Reshaping an antibody against a colicin-like immunity protein

The target, a self-protective colicin-like immunity protein from Actinomycetes, or possibly one domain of it: MVKLEPFLVLASAVAEGRISAAEFSVVCLPLYKNYPGPFPSHEQYEVATELFYVANDHYAGASDAPAGTLSDEQVRAAAAEIAERMRSLLQ

The starting antibody Fv: VH: EVQLVESGGGLVQPGGSLRLSCAASGFSYRTNYVHWVRQAPGKGLEWVASIDLIRDITYYADSVKGRFTISADTSKNTAYLQMNSLRAEDTAVYYCARDSGEFGSYFIMHYWGQGTLVTVSS VL: DIQMTQSPSSLSASVGDRVTITCRASQSIDDYLAWYQQKPGKAPKLLIYSATTLQSGVPSRFSGSRSGTDFTLTISSLQPEDFATYYCQQYDTFPFTFGEGTKVEIK

Computed backbone of the complex, before any changes:
């Protein structure tokens, strides 16, 4: 299994609106937590970990968002930025 | 304010066991790793073990593999080092350390406790 | 395992001197090297990470550099409070490894 590509697929999907931020979080969290062994490089570990935190920090509520949480639009913007970094690392 | 406090050190006979604790307080952000580093009297620093707090993946120095177990209880913000089959050469001050959670620095030992002494002697 | 060869093991210098401590890695570790200061009876303190990045709150007289697998910690003008033992540490690959340390004594 290519170690970074599944995360890139998820990041691209949420960034492009093909899945919701909630769907992204439900899939990304267990994917990262259950990822076996170390990533191939520090850089791949770091970008995958940043994507995990984007998924972990998502708040779906309409009001009273806890400090430091991300709205749907913030998740999409962060995922788009991270997907770009992942594409660069995979070239 | 960020603090790490080790406890559980003491005097133990060879072949005995101890469990060290590393209690963290004042962390308002995520950290990725806990490390144990030891220092024998008058000697340098030796990495002992690390745990990935998110994935529960553990790493050990060859000198302690099979005898020591690192673990964490995130609900208590505490990490542990279970030390079994202790030997005289395990005598050291044991420090715990954590990263700051900042991008690009997830493996770095930013915060250190003040250490707990383990003495293995007959 | 990656061996970190640190030199010198000890040195004596006067206040105001430029002090240089070196570490050599047994294989490439990219920039994944940290420097720590340890005073007697205290825990280590992070000075530099990523080979050259100065930790917040560390005086600017401390600097780090890299040439291939050779890493250097420099204290541009030694101060009395810089009496300590200094350690390099690679964090590229588990098992993480430290240099043997350099004891800096102030004359």
């Amino acid at each position: 299994m290519v170690k970074l590509e599944p995360f890139l697929v998820l990041a691209s999907a949420v960034a492009e609106g093909r899945i919701s931020a909630a769907e992204f979080s439900v899939v990304c969290l267990p994917l990262y937590k259950n990822y076996p062994g170390p990533f191939p490089s520090h850089e791949q570990y770091e970008v995958a970990t940043e994507l995990f935190y984007v998924a972990n920090d998502h708040y779906a509520g309409a009001s009273d968002a806890p400090a430091g949480t991300l709205s749907d639009e913030q998740v999409r913007a962060a995922a788009a930025e991270i997907a770009e970094r992942m594409r660069s690392l995979l070239q | 304010e960020v603090q790490l406090v080790e406890s559980g050190g003491g005097l133990v006979q060879p072949g005995g066991s101890l469990r060290l604790s590393c209690a963290a307080s004042g962390f308002s952000y995520r950290t990725n790793y806990v490390h144990w580093v030891r220092q024998a009297p008058g000697k340098g620093l030796e990495w002992v073990a690390s745990i990935d707090l998110i994935r529960d993946i553990t790493y050990y120095a060859d000198s302690v593999k099979g005898r020591f177990t690192i673990s964490a209880d995130t609900s208590k913000n505490t990490a542990y080092l279970q030390m079994n089959s202790l030997r005289a050469e395990d005598t050291a001050v044991y420090y715990c350390a954590r990263d700051s959670g900042e991008f690009g620095s997830y493996f770095i030992m930013h915060y250190w406790g003040q250490g707990t002494l383990v003495t293995v002697s007959s | 395992d990656i061996q970190m060869t640190q030199s010198p093991s000890s040195l004596s210098a006067s206040v105001g001197d430029r002090v240089t401590i070196t570490c050599r890695a047994s294989q490439s570790i990219d920039d994944y090297l940290a420097w720590y200061q340890q005073k007697p009876g205290k825990a280590p303190k992070l000075l530099i990470y990523s080979a050259t990045t100065l930790q917040s709150g560390v005086p600017s007289r401390f600097s780090g550099s890299r040439s291939g697998t050779d890493f250097t910690l420099t204290i541009s003008s030694l101060q009395p409070e810089d009496f300590a033992t200094y350690y390099c540490q690679q964090y590229d690959t588990f098992p993480f490894t430290f240099g043997e340390g350099t004891k800096v004594e102030i004359k």

The site covers the target's helical residues between His42 and Asp57, along with Tyr32, Lys33 and the loop after them. Antibody residues are marked HC (heavy chain) or LC (light chain) and numbered sequentially along each chain; unmarked residues are the target's. Each mutant is compared with the parent, the best design so far. All structures and outcomes come from computer prediction, and real binding may differ.

1. LC Tyr32 packs against His42 and hydrogen-bonds to Glu43. Does glutamine in its place give better affinity? Prediction: no, much poorer affinity. Glutamine touches and hydrogen-bonds to His42 but loses Glu43, suggesting that the ring's size and reach matter here.

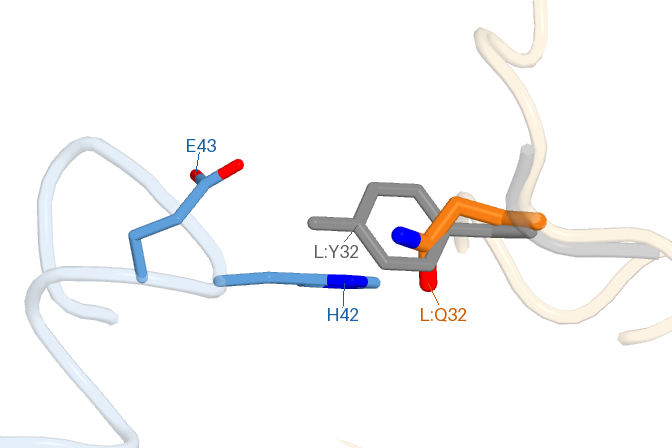
Glutamine in place of LC Tyr32 near His42 and Glu43, with the old side chain gray, the new one orange and target residues blue. Only one of the repeated predictions is pictured each time, with dashes for its possible hydrogen bonds; only those that persist from model to model count as bonds in the text.

2. HC Tyr33 rests on Tyr45, LC Asp30 sits near the like-charged Glu43, and LC Phe96 has no steady contact. What happens with phenylalanine, arginine and tyrosine in their respective places? Prediction: binding probably improves, and this mutant becomes the parent. HC Phe33 keeps the packing, LC Tyr96 grazes His42, and LC Arg30 forms a salt bridge with Glu43. Turning repulsion into attraction is a plausible cause, though the mutations are not tested separately.

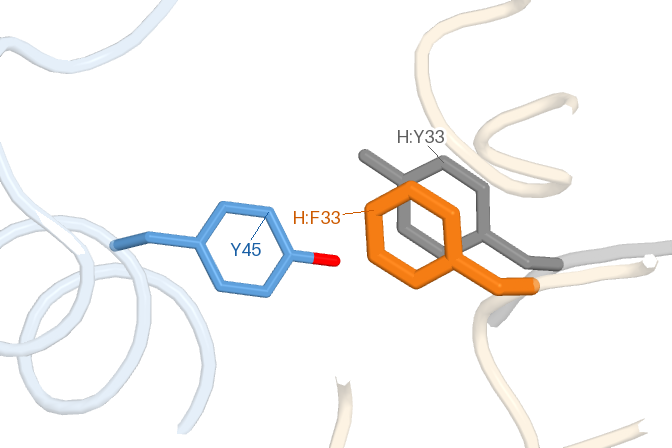
Phenylalanine in place of HC Tyr33, beside Tyr45.

3. HC Arg30 pairs with Glu50 and Asp57 and lies against Tyr53, HC Asp52 brushes Tyr45, and the LC Tyr91 backbone hydrogen-bonds to His42. What's the verdict on tyrosine, glycine and glutamate, respectively? Prediction: unfavourable, with much weaker binding. The pose shifts and the LC backbone bond disappears. HC Tyr30 still reaches Tyr53 and Asp57 but cannot form salt bridges, which may be part of the cost.

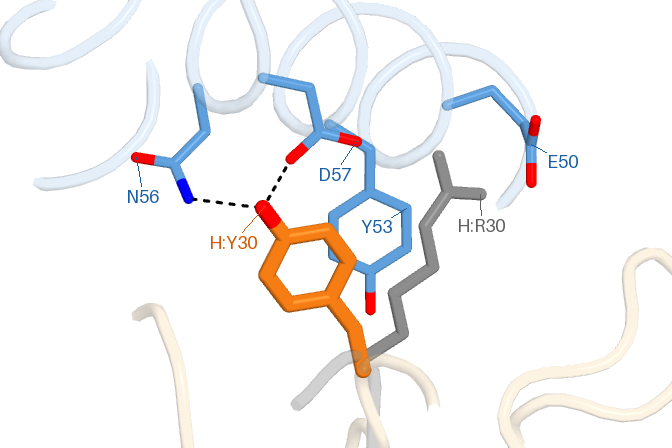
Tyrosine in place of HC Arg30, with Glu50, Tyr53, Asn56 and Asp57.

4. LC Asp92 hydrogen-bonds to His42 through its backbone. Does phenylalanine in its place improve affinity? Prediction: no, poorer affinity. The bond is lost and the ring only skims His42, apparently too little to compensate in this parent.

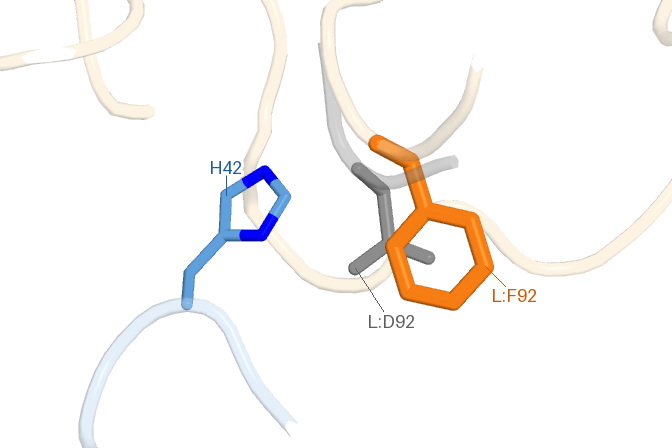
Phenylalanine in place of LC Asp92, near His42.

5. HC Ile54 nestles against Tyr32, Lys33, Phe52 and Tyr53. HC Arg55 hydrogen-bonds to the backbone of Tyr32, Tyr35 and Gly37, while HC Tyr106 covers Tyr45, Glu46 and Thr49 and bonds to Glu50. What happens with valine, lysine and glutamine, respectively? Prediction: binding probably deteriorates sharply. Valine loses Tyr53, lysine misses Gly37, and glutamine hardly meets the helix. Each side chain is smaller, so thinner coverage may be to blame.

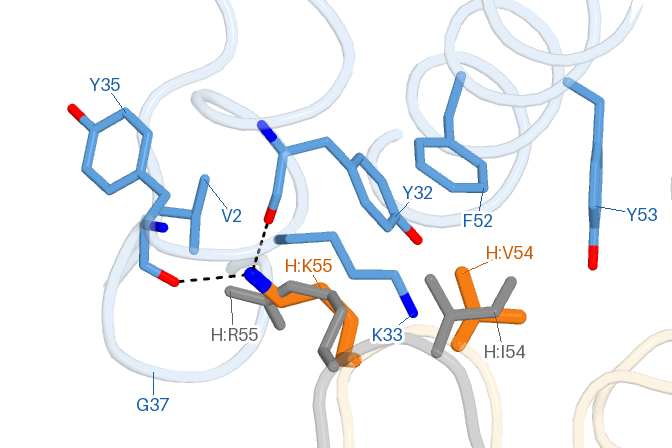
Lysine in place of HC Arg55 and valine in place of HC Ile54, with Val2, Tyr32, Lys33, Tyr35, Gly37, Phe52 and Tyr53.

6. HC Phe33 meets Tyr45, HC Ile54 the aromatic patch around Phe52, HC Arg55 the loop backbone, and LC Tyr32 His42 and Glu43. What's the verdict on tryptophan, glutamine, glycine and asparagine, in that order? Prediction: unfavourable, with far weaker binding. No reliable pose emerges, so the loss cannot be traced to particular contacts.

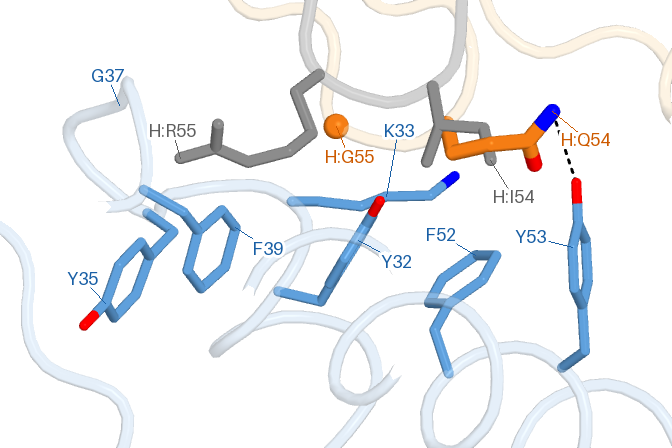
Glutamine in place of HC Ile54 and glycine in place of HC Arg55, with Tyr32, Lys33, Tyr35, Gly37, Phe39, Phe52 and Tyr53.

7. HC Phe33 and HC Ile54 lie on target aromatics, and the LC Asp92 backbone bonds to His42. Does leucine at both HC positions, with glycine in place of LC Asp92, improve affinity? Prediction: no, about equal affinity. HC Leu33 only brushes Tyr45, but HC Leu54 retains Tyr32 and Phe52, and glycine keeps the backbone bond, which needs no side chain. Gains elsewhere, including a hydrogen bond from HC Asp52 to Tyr45, may offset the lost packing.

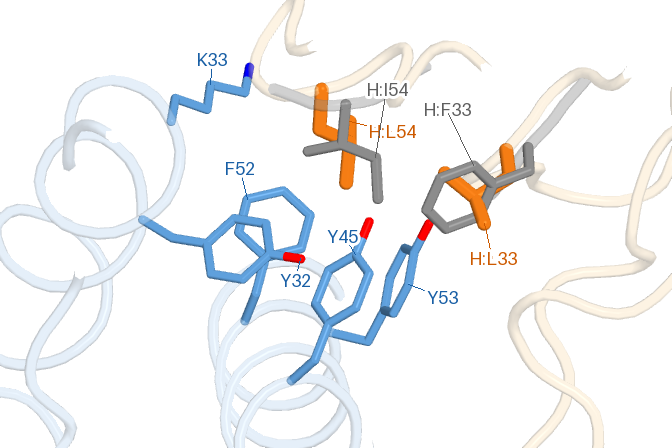
Leucines in place of HC Ile54 and HC Phe33, with Tyr32, Lys33, Tyr45, Phe52 and Tyr53.

8. HC Ser28 and HC Asp56 have no steady contacts, HC Phe103 leans on Glu46 and Glu50, and LC Asp92 bonds to His42. What happens with threonine, glycine, aspartate and phenylalanine, respectively? Prediction: binding probably improves, making this the parent. Of the new residues, only LC Phe92 touches the target, and lightly. Since that mutation hurts on its own, the benefit probably involves the others and may be indirect: HC Asn32 bonds to Tyr45, HC Tyr59 meets Pro38, and LC Tyr32 moves its hydrogen bond from Glu43 to Glu46.

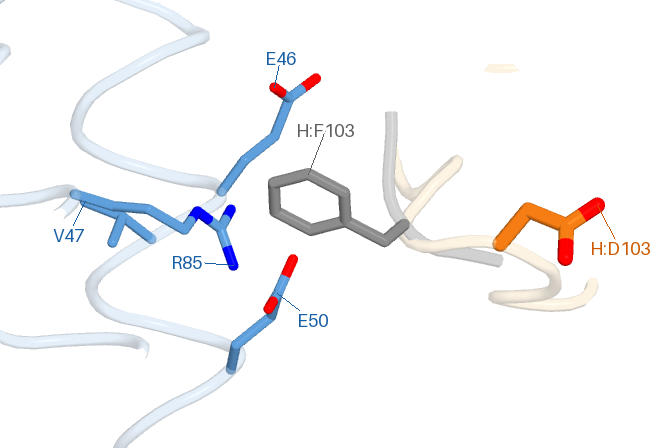
Aspartate in place of HC Phe103, with Glu46, Val47, Glu50 and Arg85.

9. HC Glu102 makes no lasting contact with the target. What's the verdict on serine in its place? Prediction: neutral, with binding essentially unchanged. Serine makes none either, consistent with a position outside the interface.

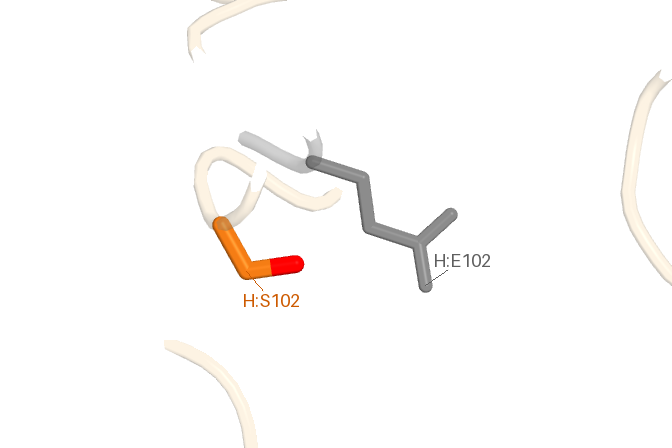
Serine in place of HC Glu102, with no target residue close enough to draw.

10. HC Tyr59 packs against Pro38. Does phenylalanine in its place give better affinity? Prediction: no, poorer affinity. The ring still meets Pro38, so the contacts do not explain why removing the hydroxyl hurts.

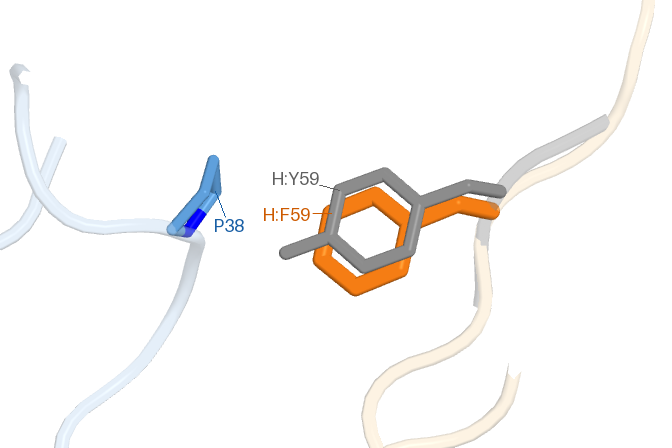
Phenylalanine in place of HC Tyr59, beside Pro38.

11. HC Asp52 grazes Tyr45, the LC Tyr91 backbone bonds to His42, and LC Phe92 skims that same histidine. What happens with valine, valine and glycine, respectively? Prediction: binding probably deteriorates greatly. The model finds no convincing pose. The other mutant altering both HC Asp52 and LC Tyr91 also fares badly, so one or both may support the binding loops.

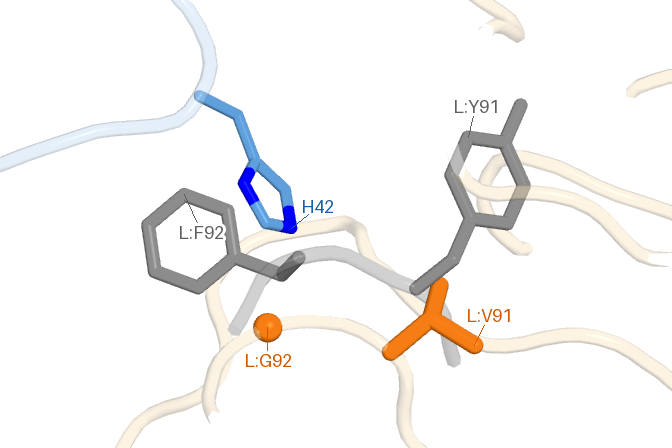
Valine in place of LC Tyr91 and glycine in place of LC Phe92, near His42.

12. LC Tyr96 now packs against His42 and hydrogen-bonds to it. What's the verdict on histidine in its place? Prediction: favourable, as binding improves, and this becomes the parent. Histidine keeps the hydrogen bond without the packing, while LC Tyr32 and LC Tyr91 lose their His42 contacts. A smaller polar ring may fit more comfortably, but the contacts alone do not explain the gain.

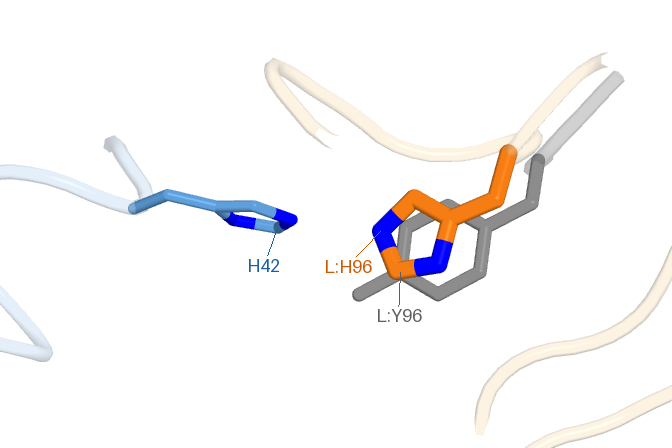
Histidine in place of LC Tyr96, beside His42.

13. HC Phe107 sits against His42 and Tyr45. Does tyrosine in its place improve affinity? Prediction: no, poorer affinity. Tyrosine keeps the packing and adds a hydrogen bond to His42, and the LC Tyr91 backbone bond returns. Burying a hydroxyl may cost more than these bonds repay.

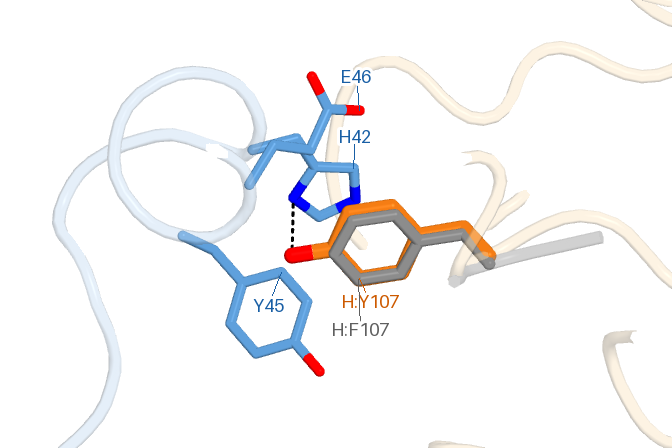
Tyrosine in place of HC Phe107, with His42, Tyr45 and Glu46.

14. What happens with glycine in place of HC Phe107, the ring against His42 and Tyr45? Prediction: binding probably deteriorates severely. Glycine loses Tyr45 and scarcely reaches His42, and HC Asn32 no longer bonds to Tyr45. Removing the ring likely leaves a gap that new contacts elsewhere cannot make up for.

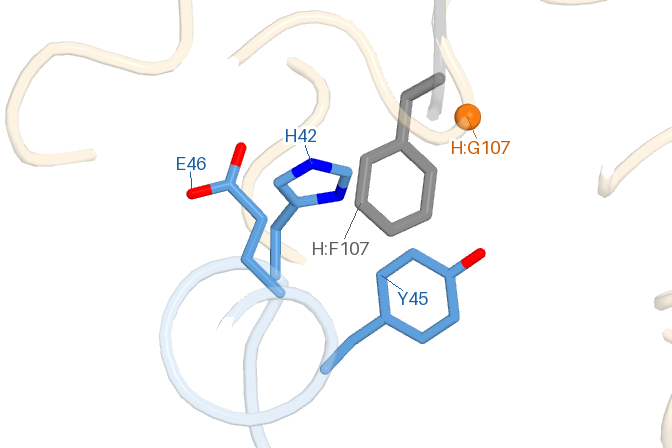
Glycine in place of HC Phe107, with His42, Tyr45 and Glu46.

15. HC Asn32 hydrogen-bonds to Tyr45 and Tyr53, while HC Phe107 and LC Phe94 both press on His42. What's the verdict on tyrosine, threonine and serine, respectively? Prediction: unfavourable, with much weaker binding. The pose is too uncertain to read. Losing HC Phe107 is a likely contributor, given the glycine result.

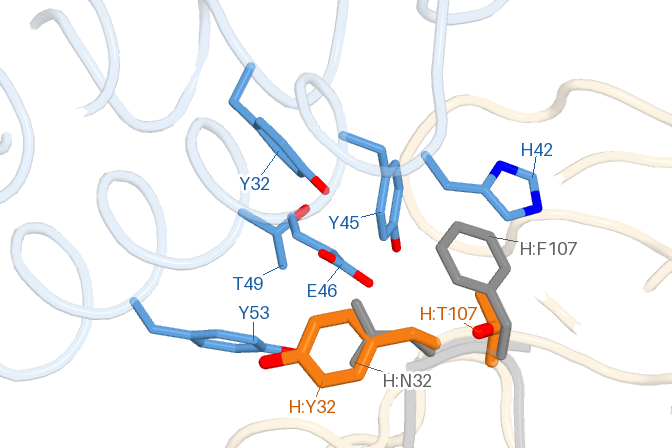
Tyrosine in place of HC Asn32 and threonine in place of HC Phe107, overlaid on the parent's pose with Tyr32, His42, Tyr45, Glu46, Thr49 and Tyr53.

16. HC Ile54 touches Tyr32, Lys33 and Phe52, HC Phe107 and LC Phe92 border His42, and LC Arg30 pairs with Glu43. Does tyrosine at HC 54, arginine at HC 107, glutamine at LC 92 and lysine at LC 30 improve affinity? Prediction: no, far poorer affinity. No dependable pose is found. A charge replacing HC Phe107 is one suspect, though nothing isolates it.

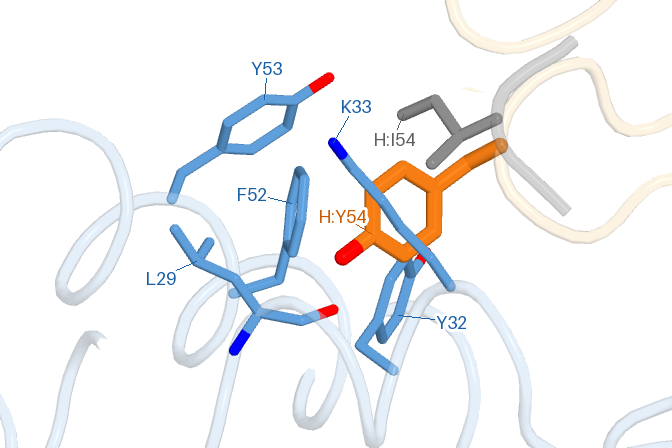
Tyrosine in place of HC Ile54, overlaid on the parent's pose with Leu29, Tyr32, Lys33, Phe52 and Tyr53.

17. HC Tyr106 spans Tyr45, Glu46, Thr49 and Tyr53, LC Arg30 pairs with Glu43, and LC Tyr32 contacts Glu43 and Glu46. What happens with threonine, tyrosine and threonine, respectively? Prediction: binding probably deteriorates sharply. HC Thr106 touches Tyr45 and bonds to Glu46 but covers less of the helix. Both LC positions lose steady contact, which probably adds to the damage.

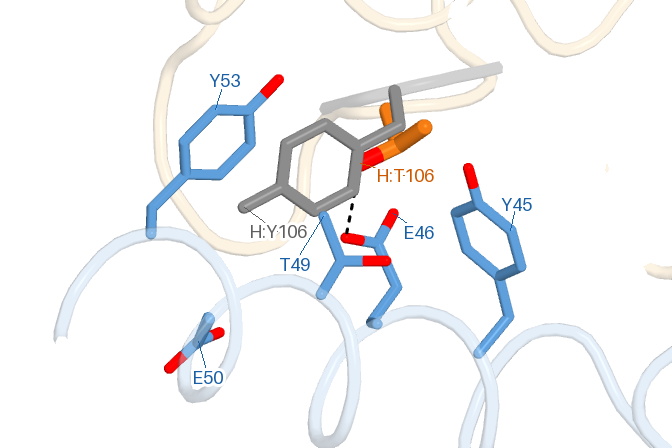
Threonine in place of HC Tyr106, with Tyr45, Glu46, Thr49, Glu50 and Tyr53.

The best design overall is mutant 12, predicted to bind far better than the start, with a confidently modelled interface. It carries HC Thr28, HC Phe33, HC Gly56, HC Asp103, LC Arg30, LC Phe92 and LC His96.

Its sequence: VH: EVQLVESGGGLVQPGGSLRLSCAASGFTYRTNFVHWVRQAPGKGLEWVASIDLIRGITYYADSVKGRFTISADTSKNTAYLQMNSLRAEDTAVYYCARDSGEDGSYFIMHYWGQGTLVTVSS VL: DIQMTQSPSSLSASVGDRVTITCRASQSIRDYLAWYQQKPGKAPKLLIYSATTLQSGVPSRFSGSRSGTDFTLTISSLQPEDFATYYCQQYFTFPHTFGEGTKVEIK

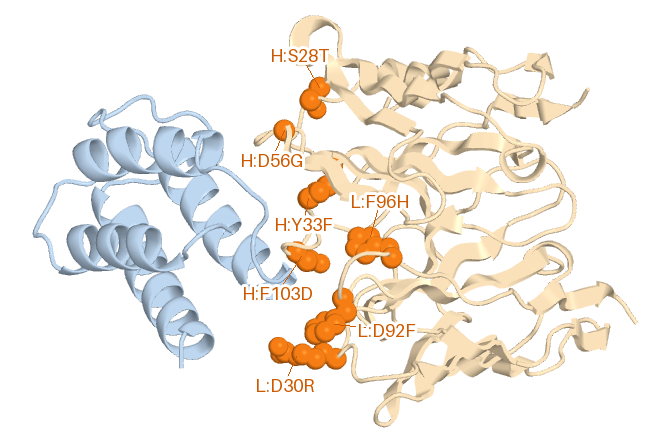
The final complex, with the target pale blue, the binder pale orange and side chains that differ from the start as orange spheres.

So what does this target want? Around His42 and Tyr45, the predictions favor phenylalanine at HC 107 and histidine at LC 96. They favor tyrosine at LC 32, beside Glu43 and Glu46, and at HC 59, against Pro38. Single mutations support each of these choices.

Less directly, they favor arginines at LC 30 and HC 30 facing Glu43 and Asp57, and another at HC 55 to bond to the loop backbone. The modelled interface also rests on an aliphatic side chain at HC 54 against Tyr32 and Phe52, a broad ring at HC 106 along the helix, and asparagine at HC 32 bonding to Tyr45 and Tyr53.

The predictions argue against stripping away the rings at HC 107 and LC 32, and probably against negative charge near Glu43. Tyrosine and phenylalanine are not interchangeable at HC 59 or HC 107, and an extra hydrogen bond is no guarantee of better predicted binding.